A nanobody against a cyanobacterial response regulator receiver protein

The surface that this nanobody covers on a response regulator receiver protein from Cyanophyceae is largely helical. Acidic side chains lie among leucines and aromatic rings, with asparagines along one edge. Nothing here is measured in a laboratory: the structures are predicted, and every outcome is computed from them.

Target sequence: MEILVIDYDEYSLLLIDDFLTLNNFQVLTANNARTGLQIAREQQPDLIICELNLPRLSGYEVLRILRSEPSTAGIPFWFLSFEADMATRRRALQQGADGYFTKPINLNELLSAIRDRF

Starting nanobody: QVQLVESGGALVQPGGSLRLSCAASGFTGIVTLMRWYRQAPGKEREWVAGILLILNYTSYEDSVKGRFTISRDDARNTVYLQMNSLKPEDTAVYYCAAREYDRYSLVEIRDYWGQGTQVTVSS

The predicted pose of the binder on its target:
Amino acid sequence: MEILVIDYDEYSLLLIDDFLTLNNFQVLTANNARTGLQIAREQQPDLIICELNLPRLSGYEVLRILRSEPSTAGIPFWFLSFEADMATRRRALQQGADGYFTKPINLNELLSAIRDRF
Amino acid sequence: QVQLVESGGALVQPGGSLRLSCAASGFTGIVTLMRWYRQAPGKEREWVAGILLILNYTSYEDSVKGRFTISRDDARNTVYLQMNSLKPEDTAVYYCAAREYDRYSLVEIRDYWGQGTQVTVSS
């Protein structure tokens, strides 16, 4: 199972990459939206985990682009964000996200969600 | 030059115990993840267990859970795999793998493998 993680914060990328790799997932990382979109198109991951608040091209824009392209539109897409309010979560799901998780991330909760869904 | 050297493999009877060691040297970056894999004859290499060193978080493949335990000795840059209640299906070459991040760019990673140590569980 292959998971793409998109986050501008190198520390978050390292932690999530290592944790998922430890648990026997194949992990792809991108530290910006443009690279993340390129990897999604080329590698067709089974899951995308994306920071909502990316500089320049936001996580909402990443989601919109992926959903607009037939080859990536069906890929499960989860947001990861410090914004915990229910209005933000509802908006994200209404725009086509398949999940929403808050930072600081509970790694065991993330792992459980992956195992339950896949 | 980076080295991972496994040791401790032996012939043991079913129900026995072994402790494998993985000694790491020559790393210039940050080693964050150490893993054990095994490969039985004619089979593909499979993940067994691992430790995320920063968090001291361990994870195990289901068939070894409760029987195998990872521990570490940071002073010796060594990770151990304590293997109890060994079964014939545990027979394999056991490999250690380490993940290193570049000291200055936490996105450049390298994976290294040891040469393996043979474990044989035979009645």
């Amino acid at each position: 199972m292959e998971i793409l993680v998109i986050d501008y914060d190198e520390y978050s990328l390292l932690l999530i990459d290592d944790f998922l790799t430890l648990n026997n997932f194949q992990v792809l990382t991108a530290n910006n939206a443009r690279t993340g979109l390129q990897i999604a198109r080329e590698q067709q991951p089974d899951l995308i985990i994306c920071e909502l608040n990316l500089p320049r091209l936001s996580g909402y824009e990443v989601l919109r682009i992926l959903r607009s392209e037939p080859s990536t539109a069906g890929i499960p897409f989860w947001f990861l964000s410090f914004e915990a309010d229910m209005a933000t979560r509802r908006r994200a799901l209404q725009q086509g996200a398949d999940g929403y998780f808050t930072k600081p991330i509970n790694l065991n909760e993330l792992l459980s969600a992956i195992r339950d869904r896949f | 030059q980076v080295q991972l050297v496994e040791s401790g493999g032996a012939l043991v009877q079913p129900g026995g115990s072994l402790r494998l060691s993985c000694a790491a040297s020559g790393f210039t970056g940050i080693v964050t993840l150490m893993r054990w894999y095994r490969q039985a004859p004619g089979k593909e290499r499979e993940w067994v267990a691992g430790i995320l060193l920063i968090l001291n978080y361990t994870s195990y493949e289901d068939s070894v859970k409760g029987r195998f335990t990872i521990s570490r000795d940071d002073a010796r840059n060594t990770v151990y795999l304590q293997m109890n209640s060994l079964k014939p299906e545990d027979t394999a070459v056991y490999y250690c793998a380490a993940r290193e991040y570049d000291r200055y760019s936490l996105v450049e990673i390298r994976d290294y493998w040891g040469q393996g140590t043979q474990v044989t569980v035979s009645s």

Numbering runs sequentially along each chain, with no antibody scheme. All three binding loops, CDR1, CDR2 and CDR3, meet the target, and the binder's framework Trp47 rests against target Asn24. Each mutant is made from, and compared with, the best design so far, called the parent sequence.

The first mutant combines Val107→Thr and Ile109→Lys in CDR3. The valine lies against target Glu10, while the isoleucine only grazes Asp17. With these mutations, the binder is predicted to hold the target far more firmly. Thr107 keeps the Glu10 contact, Lys109 forms a salt bridge with Asp17, and the backbone of binder Leu106 gains a hydrogen bond to Glu10. Pairing opposite charges is a likely benefit, though the two effects cannot be separated. Both mutations enter the parent sequence.

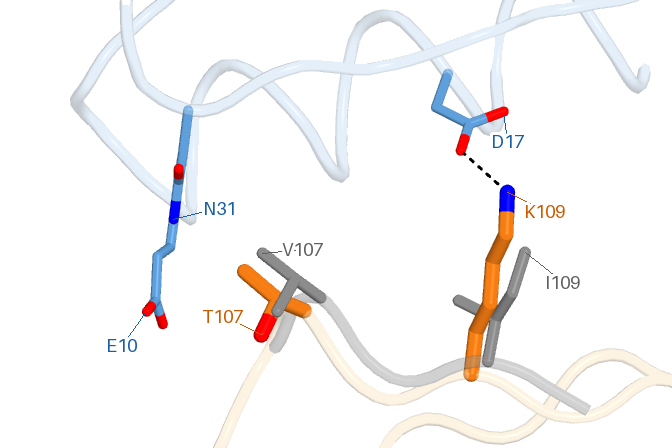
Val107→Thr and Ile109→Lys beside target Glu10, Asp17 and Asn31, with old side chains gray, new ones orange and target residues blue. Only one of the repeated predictions is pictured each time, with dashes for its possible hydrogen bonds; the description keeps to bonds found in a majority of the models.

Thr32→Lys in CDR1 is paired with Tyr57→Asn in CDR2. The threonine touches target Leu14 and hydrogen-bonds to Asp18; the tyrosine covers target Phe19 and Leu22 and hydrogen-bonds to Asn108. Assessed against the target, this mutant shows a large loss in predicted affinity. Lys32 makes a salt bridge with Asp18, but Asn57 retains only Leu22, and binder Leu33, Leu52 and Leu55 each lose a contact. The lost packing may outweigh the new charge pair.

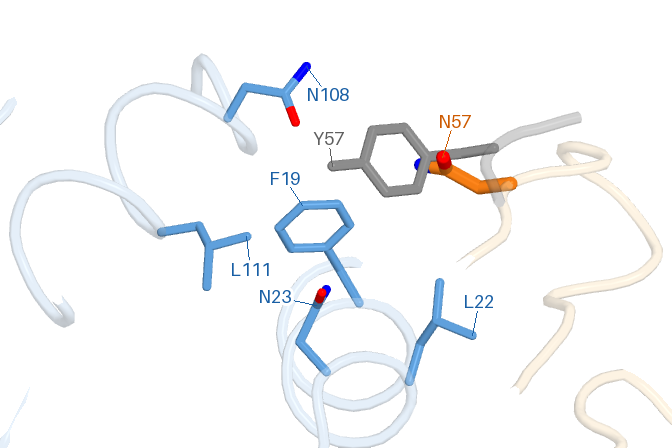
Tyr57→Asn with target Phe19, Leu22 and Asn108.

Leu52→Tyr and Tyr57→Leu exchange residue types within CDR2, where Leu52 meets target Asp18 and Phe19, and Tyr57 meets Phe19, Leu22 and Asn108. Should the binder carry both, its affinity is expected to stay about the same. Tyr52 reaches target Leu15, Asp18 and Leu22, Leu57 keeps Phe19, and binder Leu55 leaves Leu15. Much the same surface seems to be covered in a different way. The parent sequence is retained.

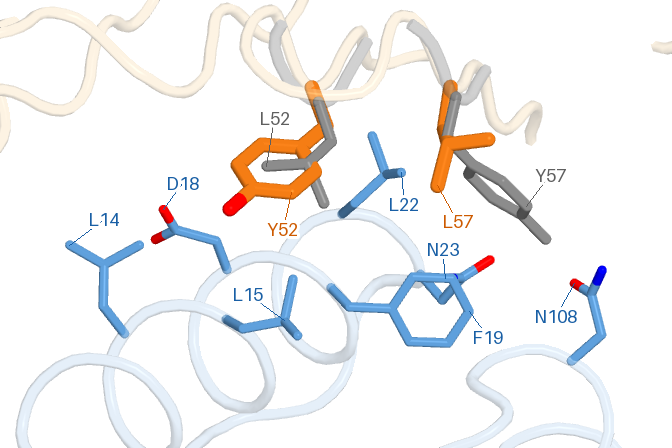
Leu52→Tyr and Tyr57→Leu with target Leu15, Asp18, Phe19 and Leu22.

Leu33→Thr alters a CDR1 side chain that spans target Asp18, Thr21 and Leu22. In this mutant, predicted recognition of the target is poorer than in the parent sequence. Thr33 touches only Asp18, although binder Trp47 picks up target Asn23. Threonine is probably too short and polar to cover the methyl groups of Thr21 and Leu22.

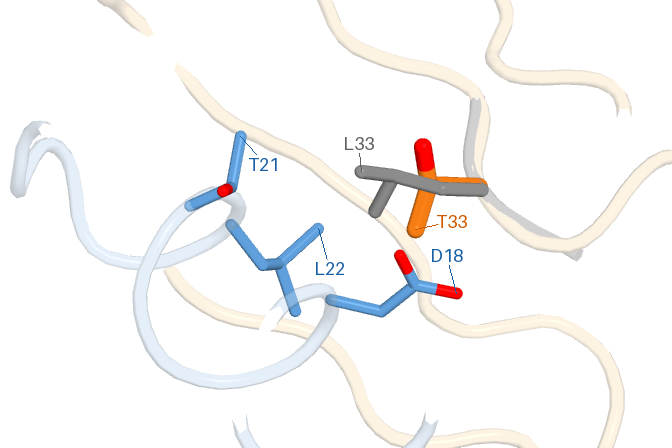
Leu33→Thr with target Asp18, Thr21 and Leu22.

Arg99→Ala replaces a CDR3 residue that forms salt bridges with target Asp17 and Asp18 and lies against Thr21, to which it also hydrogen-bonds. With alanine here, the modelled binder holds the target far less firmly. Ala99 scarcely reaches Asp18. Binder Tyr101 gains a hydrogen bond to Asp17 and Lys109 a salt bridge to Asp18, but these apparently cannot replace the arginine's network.

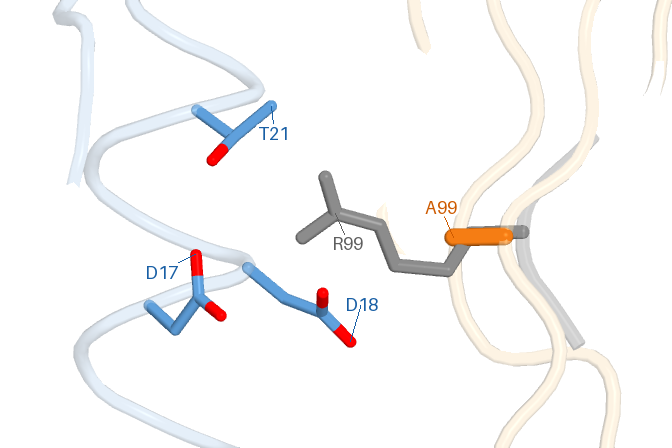
Arg99→Ala with target Asp17, Asp18 and Thr21.

Leu33→Gly and Tyr57→Trp change residues that share target Leu22, the leucine also meeting Asp18 and Thr21, the tyrosine Phe19 and Asn108. The computed result is a large loss in affinity. The nanobody cannot be placed reliably on the target, so no contacts are available to explain it. Removing the leucine side chain may hurt, as shortening it does, but the bulky tryptophan could also contribute.

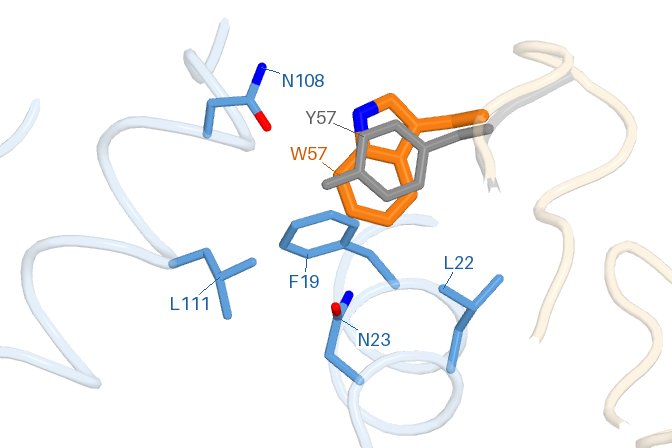
Tyr57→Trp with target Phe19, Leu22 and Asn108.

In CDR3, Tyr101→Met accompanies Thr107→Leu. The tyrosine rests on target Leu14 and Asp18 and hydrogen-bonds to the latter; the threonine touches Glu10. If the binder carries this pair, its predicted affinity falls. Met101 keeps only Leu14, while the new leucine meets target Glu10, Leu13 and Asn31. Binder Leu33 parts from Asp18, and Leu106 loses its backbone bond to Glu10. The added packing seems a poor trade for the hydrogen bonds.

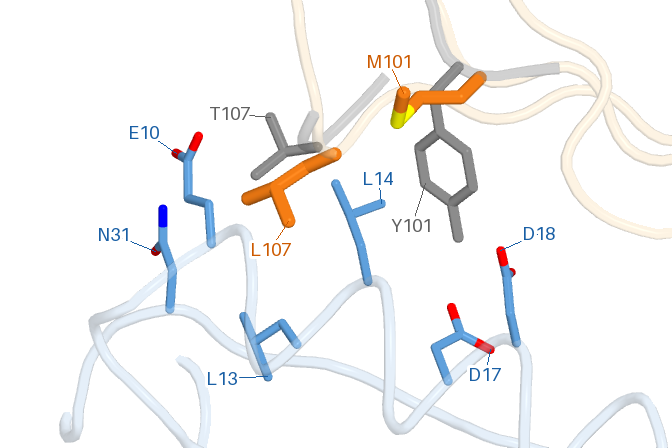
Tyr101→Met and Thr107→Leu with target Glu10, Leu13, Leu14 and Asp18.

Ile54→Tyr changes a CDR2 residue that just brushes target Tyr11, Leu14 and Leu15. In this mutant, modelled recognition improves over the parent sequence. Tyr54 settles against Leu14 and Leu15 and hydrogen-bonds to target Asp18, although binder Leu33 and Leu55 lose their respective contacts with Asp18 and Leu15. Tyrosine plausibly suits this mixed patch by offering a ring to the leucines and a hydroxyl to the carboxylate. The mutation is carried forward.

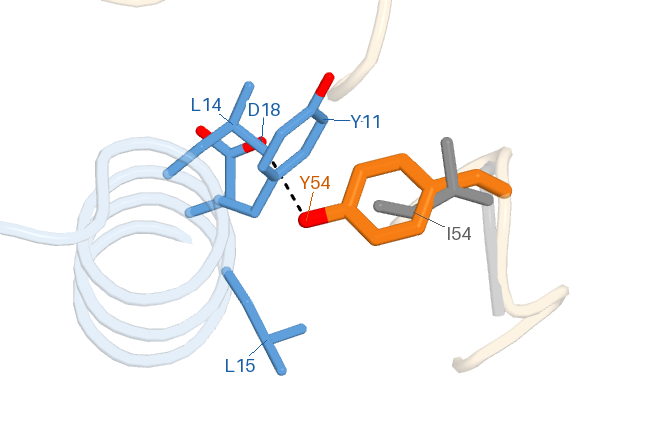
Ile54→Tyr with target Tyr11, Leu14, Leu15 and Asp18.

Thr107→Asn revisits a CDR3 position that now only skims target Glu10. With asparagine, the binder is predicted to hold the target about as firmly. Asn107 makes glancing contact with Glu10 and target Asn31, and binder Leu106 loses its backbone bond to Glu10. This edge of the interface appears to accept either small polar residue, and that bond alone may matter little. Threonine stays.

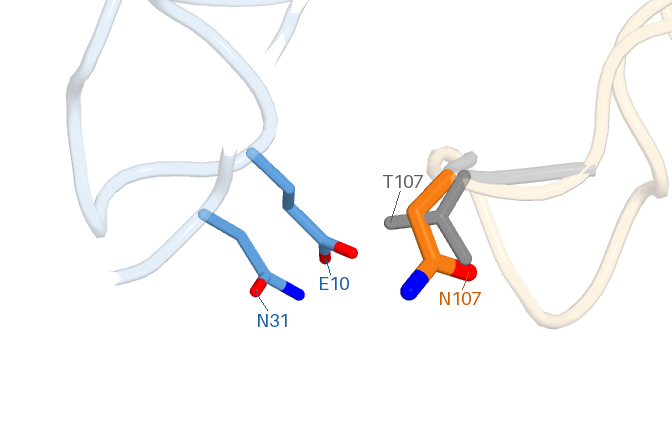
Thr107→Asn with target Glu10 and Asn31.

Tyr101→Pro comes with Leu106→Tyr, also in CDR3. Tyr101 engages target Leu14 and Asp18, while Leu106 lies against Glu10, Tyr11 and Leu14 and bonds to Glu10 through its backbone. Set against the target, the mutant shows a loss in computed affinity. Tyr106 preserves most of the leucine's contacts, but Pro101 touches only Leu14. Binder Thr107 gains target Leu13, and Tyr54 slips off Leu14. Proline cannot donate a hydrogen bond to Asp18 and restricts the backbone, either of which could contribute.

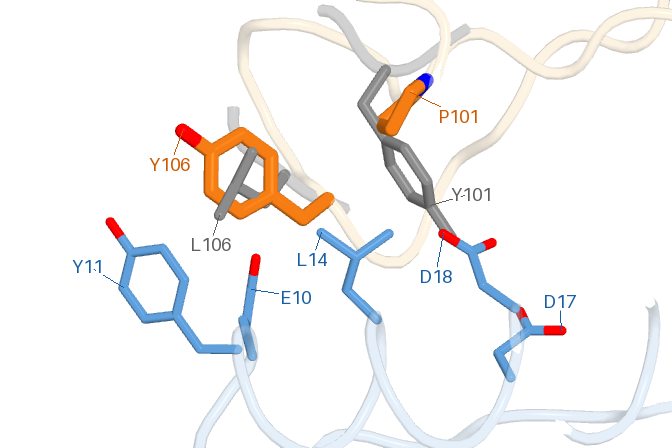
Tyr101→Pro and Leu106→Tyr with target Glu10, Tyr11, Leu14 and Asp18.

Leu55→Trp and Tyr101→Phe alter a CDR2 leucine at the fringe of target Leu15 and Leu107, and the tyrosine bonded to target Asp18. Should the binder carry both, its affinity is expected to fall. Trp55 makes fuller contact with those leucines, and binder Leu52 gains target Leu22. Phe101 still covers Leu14 and Asp18 but makes no hydrogen bond. The missing hydroxyl is a reasonable suspect, though the tryptophan's effect is not isolated.

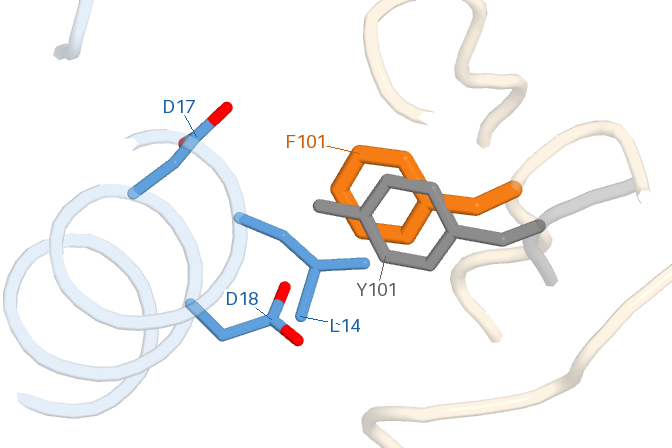
Tyr101→Phe with target Leu14, Asp17 and Asp18.

Arg99→Lys changes the residue linking target Asp17, Asp18 and Thr21. In the lysine mutant, predicted recognition is poorer than in the parent sequence. The salt bridges survive and binder Tyr101 gains a hydrogen bond to Asp17, but contact with Thr21 disappears. Charge alone seems insufficient: arginine's broad guanidinium group can serve the acids and the threonine together.

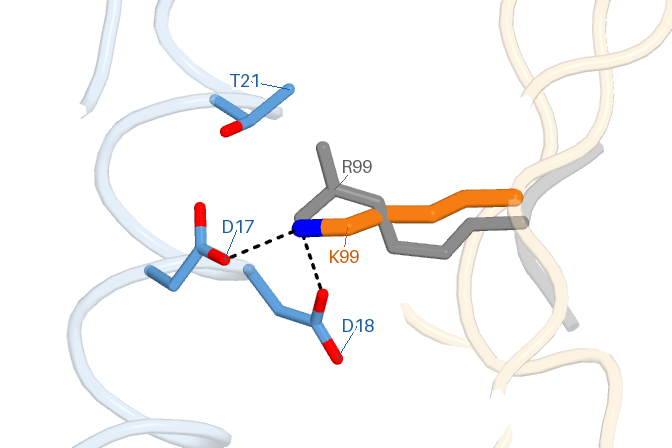
Arg99→Lys with target Asp17, Asp18 and Thr21.

Leu52→Tyr returns alongside Leu106→Ala. Here Leu52 touches target Asp18, and Leu106 sits against Glu10, Tyr11 and Leu14. With these mutations, the binder is predicted to hold the target far less firmly. No dependable arrangement of the complex emerges, so the explanation is tentative. Because Tyr52 is tolerated in an earlier pairing, suspicion falls on the loss of nonpolar bulk at binder position 106, although Tyr52 now has Tyr54 as a neighbour.

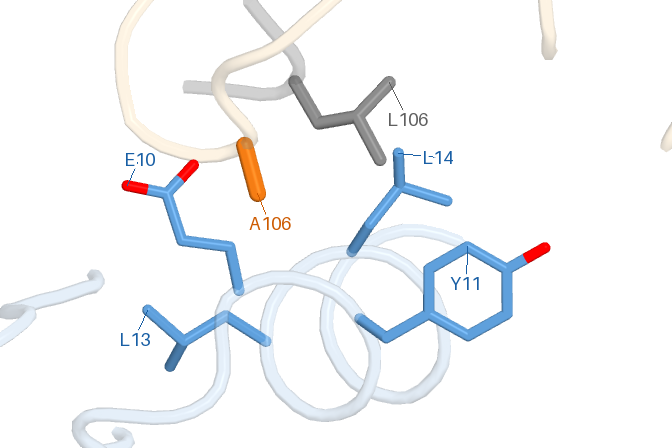
Leu106→Ala with target Glu10, Tyr11, Leu13 and Leu14.

Tyr54→Leu replaces the CDR2 side chain that covers target Leu14 and Leu15 and bonds to Asp18. The modelled outcome is a loss in affinity. Leu54 only grazes target Tyr11 and Leu14. Binder Leu33 and Leu55 regain Asp18 and Leu15, while Leu106 loses Tyr11. Like isoleucine, leucine presumably lacks the reach and the hydroxyl that this site rewards.

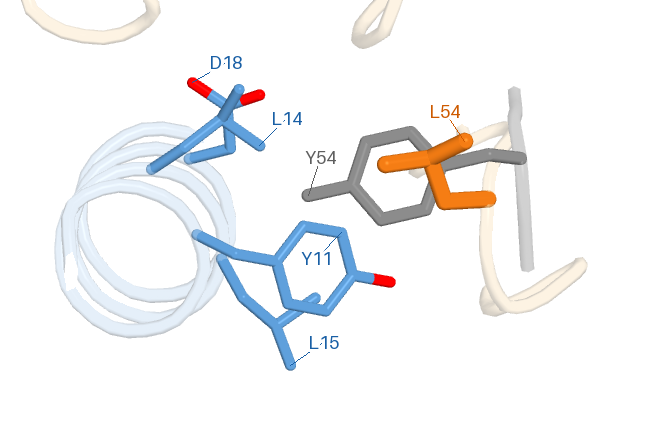
Tyr54→Leu with target Tyr11, Leu14, Leu15 and Asp18.

Tyr57→Leu is combined with Tyr101→Arg. The CDR2 tyrosine covers target Phe19 and Leu22 and bonds to Asn108; the CDR3 tyrosine covers Leu14 and Asp18 and bonds to Asp18. If the binder carries both mutations, its predicted affinity rises. Leu57 keeps only Phe19, while Arg101 retains Leu14 and forms salt bridges with target Asp17 and Asp18. Binder Tyr54 also closes against Asp18. Arginine probably helps by combining a nonpolar stem with a charged tip, though neither mutation is tested alone. Both join the parent sequence.

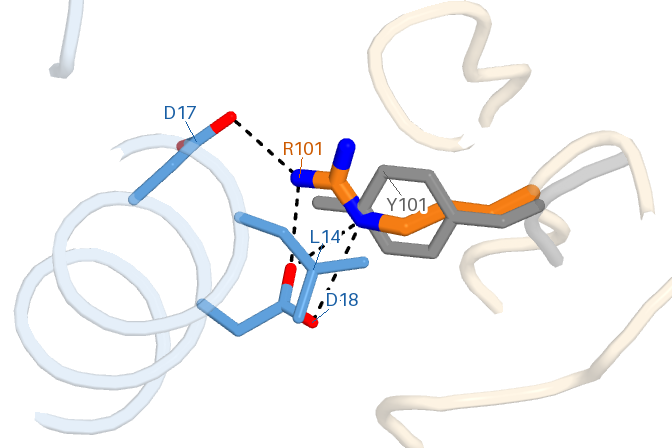
Tyr101→Arg with target Leu14, Asp17 and Asp18.

Leu33→Ile in CDR1 is paired with Ser59→Trp in CDR2. The leucine meets target Thr21 and Leu22; the serine touches Leu22 and hydrogen-bonds to Asn23. In this mutant, computed recognition is poorer than in the parent sequence. Ile33 adds Asp18, and Trp59 spreads over target Phe19, Leu22, Asn23, Leu107 and Leu111, bonding to Asn108 instead of Asn23. Binder Arg35, Tyr37 and Trp47 also gain contacts, while Tyr54 loses its packing against Asp18 and Leu57 leaves Phe19. The indole may displace its neighbours, but the contacts do not clearly explain the result.

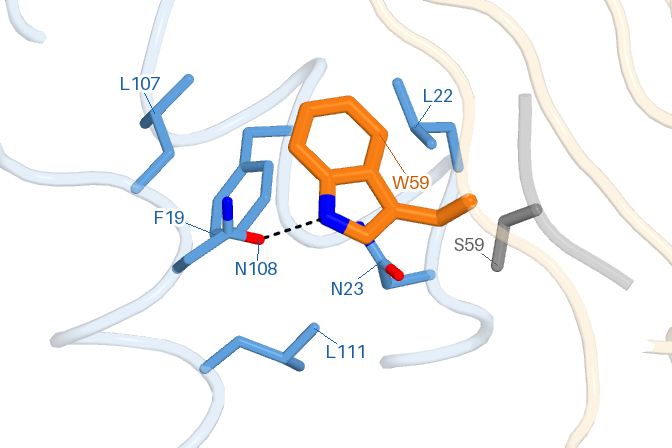
Ser59→Trp with target Phe19, Leu22, Asn23, Leu107, Asn108 and Leu111.

The best design overall carries Ile54→Tyr, Tyr57→Leu, Tyr101→Arg, Val107→Thr and Ile109→Lys. It is predicted to bind far better than the starting nanobody, and its interface is modelled with confidence.

Final nanobody: QVQLVESGGALVQPGGSLRLSCAASGFTGIVTLMRWYRQAPGKEREWVAGILLYLNLTSYEDSVKGRFTISRDDARNTVYLQMNSLKPEDTAVYYCAARERDRYSLTEKRDYWGQGTQVTVSS

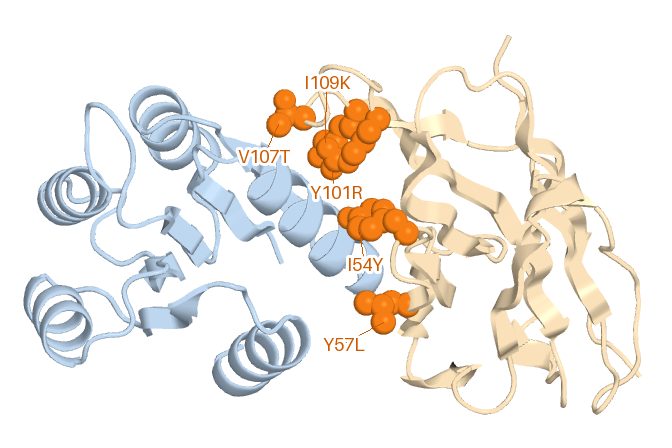
The final complex, with the target pale blue, the binder pale orange and side chains that differ from the start as orange spheres.

The predictions favor a binder that surrounds target Asp17 and Asp18 with positive charges and hydrogen-bond donors while covering the nonpolar residues beside them. Single mutations give the clearest support: on the binder, arginine at 99 for the acids and Thr21, tyrosine at 54 for Leu14, Leu15 and Asp18, and leucine at 33 for Thr21 and Leu22. Paired mutations suggest arginine at binder position 101, lysine at 109, leucine at 57 and 106, and a small polar residue at 107.

The same predictions argue against trimming binder Leu33 or Leu106, exchanging Arg99 even for lysine, or leaving position 54 or 101 unable to bond to target Asp18. Every mutant with tryptophan at binder position 55, 57 or 59 also fares worse, though always with a second mutation present. On this surface, the predictions favor well-matched chemistry over simply adding contact.